# Reading the interface of a minibinder against USSDB7A

The starting design is a 66-residue minibinder that lays two helices against the putative cytoplasmic protein USSDB7A from Pseudomonas. It covers a largely hydrophobic helical stretch of the target, along with nearby strands and loops. Every structure and outcome here is computed, with nothing measured in the laboratory.

Target sequence: MILLKFKTEIKGNSQETNHKDWIVIDSWSFSSGRPISFDNDREVGVGHVSDMAFSKTTDIASPNLFIESITGKSLEEATLRIIQTSGSSTGKNEPYVEFTLQNPIICHYSINNGSGDRPTENFLINFTGITYKYKHFVNGNVKAEVEKSFSRITETTV

Starting binder sequence: SSRKEIAKAFMEATRAFIEKAKKGEYTLRQRREVKGHLDEYISIFAKQGYDPKDIRELENLVRQIL

A model of the two together, with the target as the first chain:
Amino acid sequence: MILLKFKTEIKGNSQETNHKDWIVIDSWSFSSGRPISFDNDREVGVGHVSDMAFSKTTDIASPNLFIESITGKSLEEATLRIIQTSGSSTGKNEPYVEFTLQNPIICHYSINNGSGDRPTENFLINFTGITYKYKHFVNGNVKAEVEKSFSRITETTV
Amino acid sequence: SSRKEIAKAFMEATRAFIEKAKKGEYTLRQRREVKGHLDEYISIFAKQGYDPKDIRELENLVRQIL
């Protein structure tokens, strides 16, 4: 299960405990890299990350997402959570991957008429910084946690 | 989400956009672009069997954008 929330709220369809009204996402992607050349020796360029790309099925979040893509400013912060359904006695699902995007702007939106009951949508989020958090669970408990950040403004890790 | 819930969300967002547009918050280009995308959504919704009453209400709202 993939869930998205903006600090400047855009309500979505999630009924998940602890994630009510979060936006339901079908897929996400981004890339990172450094150019490498062999002109003199192996030379490694400055690191970069892409905008984050999303796909979703049309739902109650759709009209505000597309309007924000045309008219909106920073939505302050975005949280993307990847949640694995657990059979725990608490009935709560815990995210094992979390991205936090700084100063997110919806900078592209497209819609495709699919074969299902609802169209599919694609949108891009531009951001100034990204934090990537991973949690390792053992027997329903967090055993380890790793967190790394990157600034697109300085092009450095934070 | 049901079709009724989605159509309602589109109507609410369009009404909020119109209110802000009347206050001068958007350029003519932005209003044209929003109208164009909403017209596309309305066409898709009509083909997918959304309630004709909801389609007519959306059409009436979209006409107010410009």
């Amino acid at each position: 299960m993939i869930l998205l929330k903006f600090k400047t709220e855009i309500k979505g369809n999630s009924q998940e405990t602890n994630h009510k009204d979060w936006i339901v996402i079908d897929s996400w992607s981004f890339s990172s890299g450094r150019p490498i050349s062999f002109d003199n020796d192996r030379e490694v360029g400055v690191g970069h990350v892409s905008d984050m790309a999303f796909s979703k099925t049309t739902d109650i979040a759709s009209p505000n997402l597309f309007i924000e893509s045309i008219t909106g400013k920073s939505l302050e912060e975005a949280t993307l959570r990847i949640i694995q359904t657990s059979g725990s006695s608490t009935g709560k699902n815990e995210p094992y991957v979390e991205f936090t995007l700084q100063n997110p702007i919806i900078c592209h939106y497209s819609i495709n008429n699919g074969s299902g009951d609802r169209p599919t949508e694609n949108f891009l989020i531009n951001f100034t910084g990204i934090t990537y958090k991973y949690k390792h669970f053992v027997n329903g408990n967090v055993k380890a946690e790793v967190e790394k950040s990157f600034s697109r403004i300085t092009e450095t890790t934070v | 989400s049901s079709r009724k819930e989605i159509a309602k969300a589109f109507m609410e967002a369009t009404r909020a956009f119109i209110e802000k547009a009347k206050k001068g918050e958007y350029t003519l280009r932005q209003r044209r672009e929003v109208k164009g995308h909403l017209d596309e959504y309305i066409s898709i919704f009509a083909k997918q069997g959304y309630d004709p009453k909801d389609i007519r209400e959306l059409e009436n709202l979209v006409r107010q954008i410009l």

On the binder's first helix, A9, F10, A13 and F17 line up along target I60, S62, P63 and I67. The binder's loop residue Y26 rests against target T71. The second helix runs past target I70 and F66 toward I111 and P119, with binder Y41 hydrogen-bonding to target Y109 and E121.

Each candidate is made from, and compared with, the best design so far, called the reference.

## 1. F10I

What happens when F10I puts isoleucine in the binder's first helix? Predicted affinity decreases sharply. F10 lies against target S62 and P63, whereas the candidate cannot be placed reliably on the target. Isoleucine is also hydrophobic, but it probably cannot fill the space of a broad, flat ring.

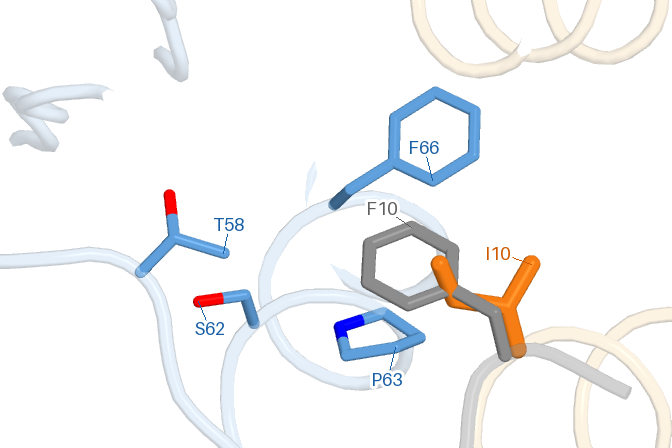
F10I beside target T58, S62, P63 and F66, with the old side chain gray, the new one orange and target residues blue. Each close-up shows one of several predicted models, with close polar atoms joined by dashes; some don't hold up in repeat predictions, and the text doesn't count them.

## 2. Q30E

How does the second helix respond to Q30E? The edit is predicted to weaken binding. Q30 touches target I70 and T71 and hydrogen-bonds to the I70 backbone, while E30 only grazes both residues. Glutamate lacks the amide's hydrogen-bond donor, which may matter in this reference.

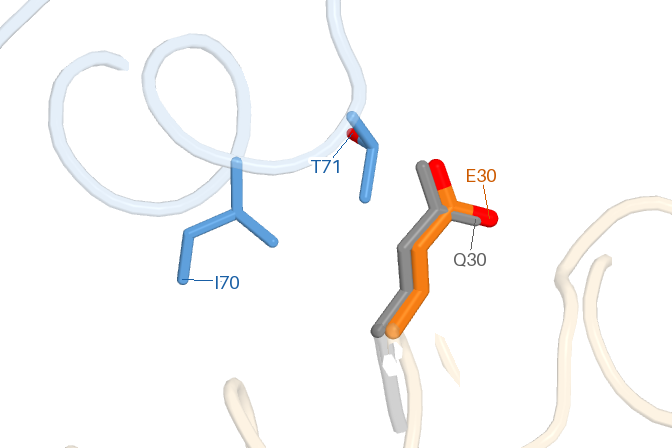
Q30E with target I70 and T71.

## 3. A9V

What does the extra bulk of A9V do on the first helix? It is predicted to be damaging. Valine keeps alanine's contact with target I60 and also reaches P63, but binder S1 loses its hydrogen bond to target N13. The branched side chain may shift the helix, and valine is generally less suited to helices than alanine.

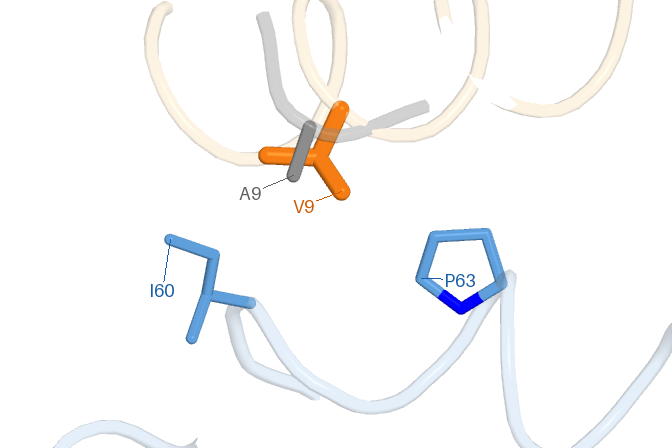
A9V with target I60 and P63.

## 4. F10L

Can leucine stand in for phenylalanine in F10L? This edit is predicted to weaken binding greatly. The ring that meets target S62 and P63 is gone, and no dependable bound arrangement emerges. Leucine suits helices well, so the likelier problem is its size or shape.

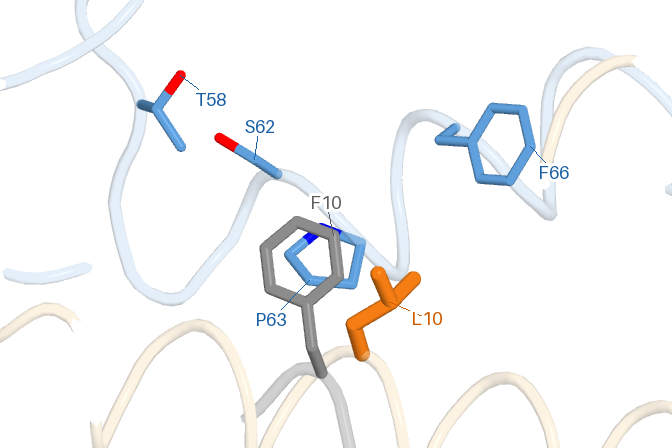
F10L with target T58, S62, P63 and F66.

## 5. Q48E

What follows when Q48E adds a negative charge to the second helix? Predicted affinity increases, and the candidate becomes the reference. Q48 hydrogen-bonds to target N113 and leans on P119, whereas E48 only brushes target N113, G116 and D117. Packing also lapses between binder V34 and target F66, and between binder Y41 and target Y109. These contacts do not explain the gain.

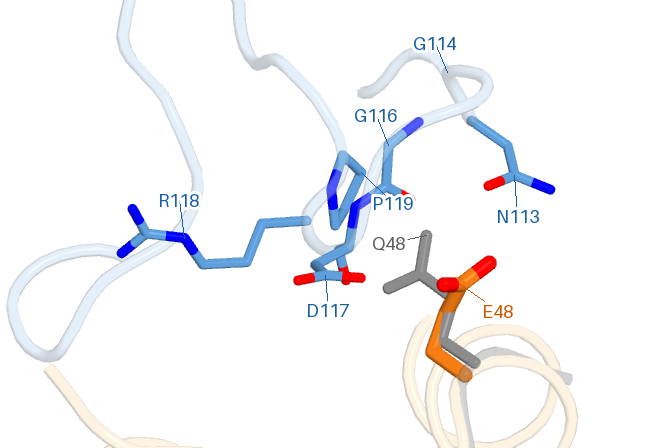
Q48E with target N113, G116, D117, R118 and P119.

## 6. Y26K

How does the binder's loop take Y26K? The edit is predicted to be severely damaging. Y26 rests on target T71, and with lysine there the binder's placement becomes uncertain. A flexible, charged chain may be a poor substitute for a ring that covers the threonine and perhaps steadies the loop.

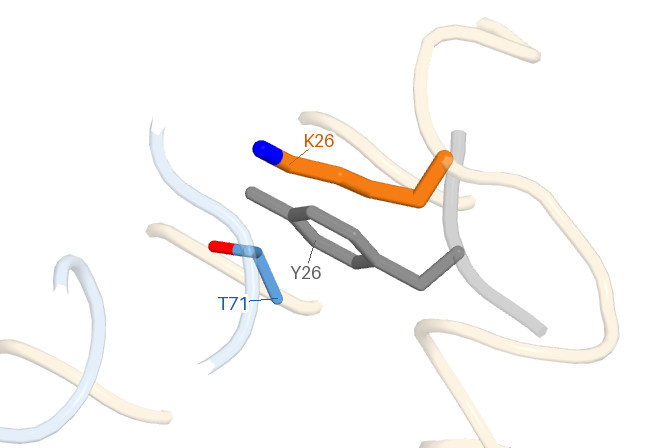
Y26K with target T71.

## 7. H37F

What comes of exchanging rings with H37F on the second helix? The edit is predicted to strengthen binding, and it joins Q48E in the reference. H37 contacts target F66, while F37 reaches F66, I70 and Y109. A less polar ring plausibly suits this hydrophobic, aromatic patch.

Other contacts adjust too. Binder V34 gains target I67, binder E40 gains target I111, and the contact with target T58 passes from binder I6 to F10.

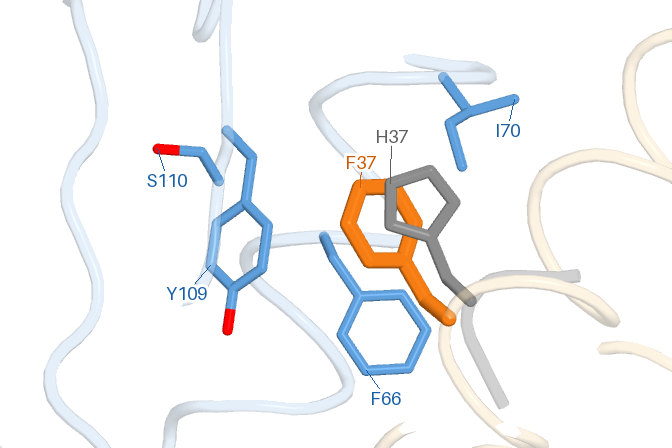
H37F with target F66, I70, Y109 and S110.

## 8. F17R

What is the effect of F17R on the first helix? A large decrease in predicted affinity follows. F17 sits against target I67, but the arginine candidate has no trustworthy docked position. Isoleucine offers nothing to pair with a charge, so losing a snug nonpolar contact is a likely cause.

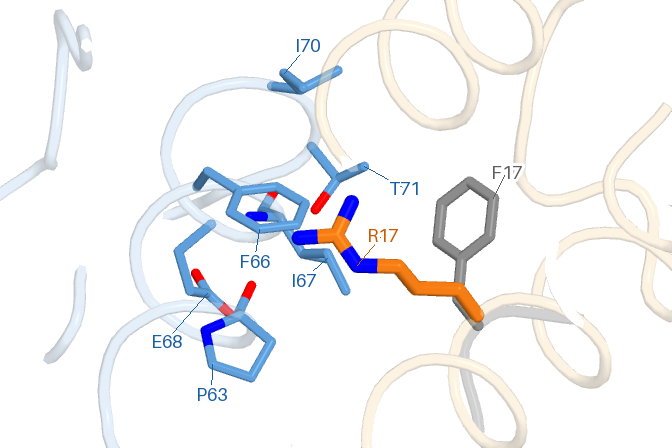
F17R, overlaid on the earlier design's pose, with target P63, F66, I67, E68, I70 and T71.

## 9. L38E

Does it matter if L38E turns a second-helix leucine into an acid? The edit is predicted to be tolerated, and the reference stays as it is. Both side chains contact target F66. Glutamate's methylene groups may preserve that contact while its charged end points toward water.

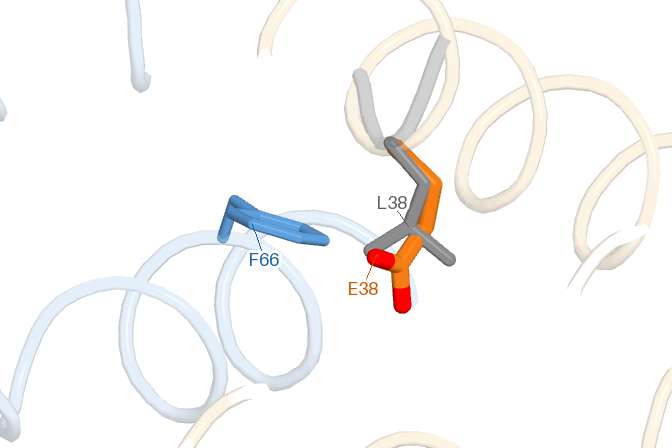
L38E with target F66.

## 10. Q30E

How does Q30E fare now that the reference carries Q48E and H37F? Predicted affinity is about unchanged, so Q30 stays. The hydrogen bond to the target I70 backbone disappears, but E30 settles against target I70 and T71, and binder F37 gains target I111. This packing may offset the lost bond, suggesting that an edit's cost depends on the rest of the binder.

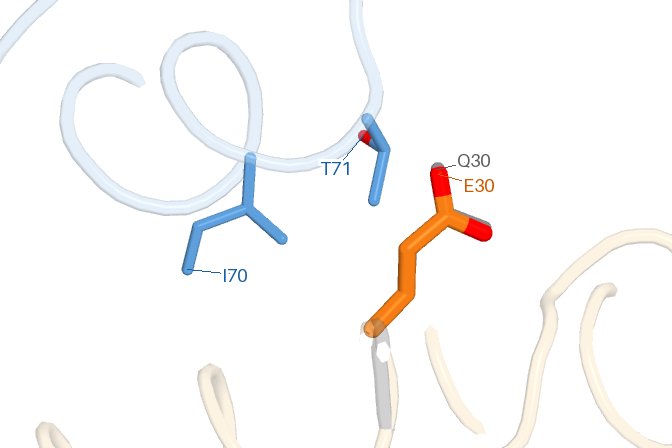
Q30E beside target I70 and T71.

## 11. E40Q

What if E40Q removes a charge from the second helix? Predicted binding holds steady, and the edit is not carried forward. Glutamate and glutamine both lie against target I111, probably through the carbon chain they share.

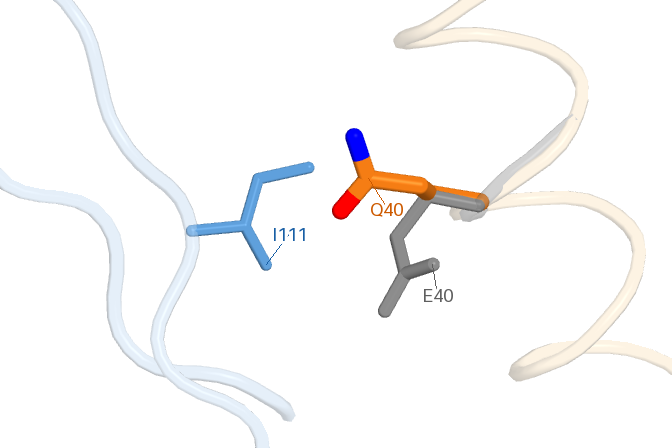
E40Q with target I111.

## 12. E33R

And if E33R reverses a charge on that helix? The reversal is predicted to be neutral, leaving the reference in place. Arginine meets target I70 just as glutamate does, so the sign of the charge seems unimportant here.

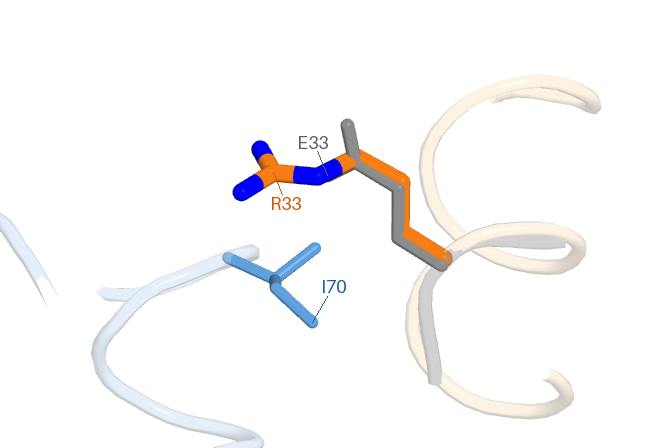
E33R with target I70.

## 13. F10V

How does the current reference respond to F10V in its first helix? Predicted affinity decreases steeply. F10 now spans target T58, S62, P63 and F66, and the valine candidate yields no reliable complex. Together with the isoleucine and leucine results, this suggests that the site needs the ring's breadth as well as its hydrophobicity.

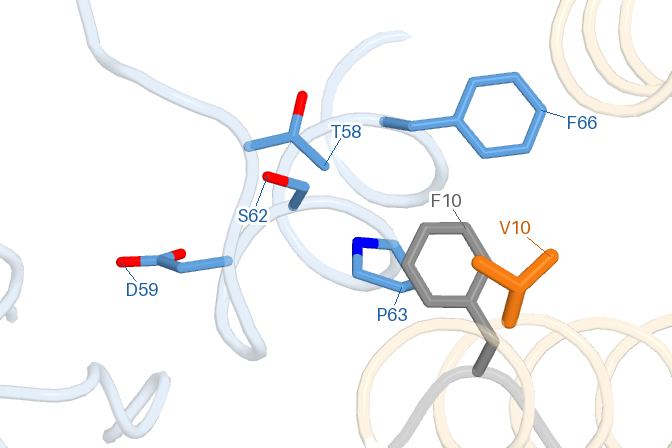
F10V with target T58, D59, S62, P63 and F66.

## 14. E33D

What does shortening a second-helix acid with E33D do? It leaves predicted binding much the same and is not kept. Aspartate still reaches target I70, although binder Y41 loses a hydrogen bond that it makes to target T58 in the reference. Neither that bond nor the longer side chain appears essential.

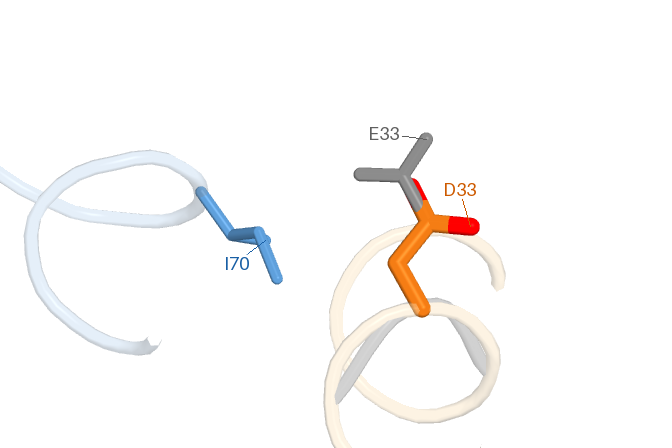
E33D with target I70.

## 15. F17Y

What difference does the added hydroxyl of F17Y make on the first helix? It is predicted to be highly damaging. F17 contacts target I67, yet with tyrosine no convincing placement is found. As with arginine, a longer side chain with a polar tip may crowd the site or be buried without a partner.

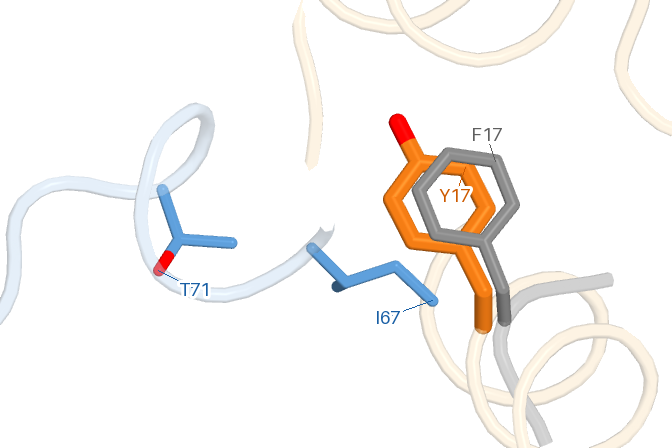
F17Y with target I67 and T71.

## 16. I18V

Does trimming the neighboring binder residue with I18V change anything? The edit is predicted to be tolerated, without displacing the reference. Neither side chain makes a lasting contact with the target, which probably explains the indifference. Binder Y41 again loses its hydrogen bond to target T58 at no evident cost.

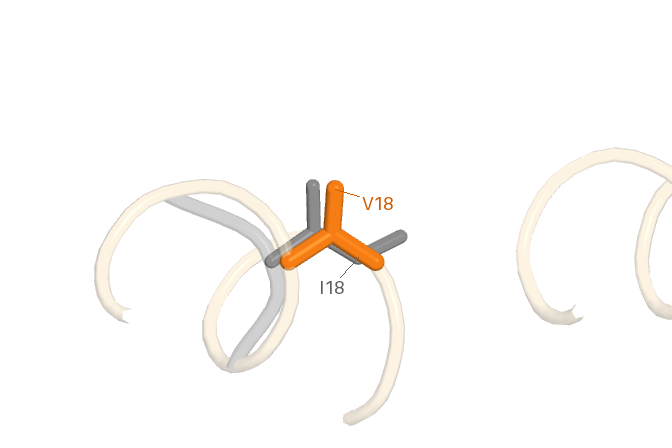
I18V, with no target residue near enough to draw.

## The resulting design

The best design carries Q48E and H37F. Its predicted binding is far stronger than that of the starting design, and its interface is modelled with confidence.

Final binder sequence: SSRKEIAKAFMEATRAFIEKAKKGEYTLRQRREVKGFLDEYISIFAKEGYDPKDIRELENLVRQIL

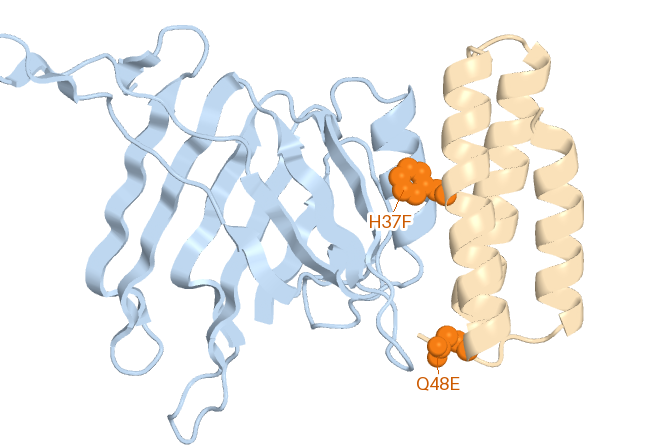
The whole final complex, with the target pale blue, the binder pale orange and the edited side chains F37 and E48 as orange spheres.

## What this target wants from a binder

The predictions favor aromatic side chains along the target's hydrophobic helical stretch. Binder F10 covers target T58, S62, P63 and F66, binder F17 meets target I67, and binder Y26 rests on target T71. Binder F37 bridges target F66, I70 and Y109. Binder Y41 adds packing and hydrogen bonds, though no edit tests it.

They also favor alanine over valine at binder position 9, and glutamate over glutamine at 48, even though E48 has no persistent contact in the final complex. Glutamine is the safer choice at 30, where it bonds to the target backbone. Binder positions 18, 33, 38 and 40 accept the edits tried without a clear gain.

The edits to avoid, according to these predictions, are smaller aliphatic residues at binder position 10, lysine at 26, and polar-tipped side chains at 17, even one as close to phenylalanine as tyrosine.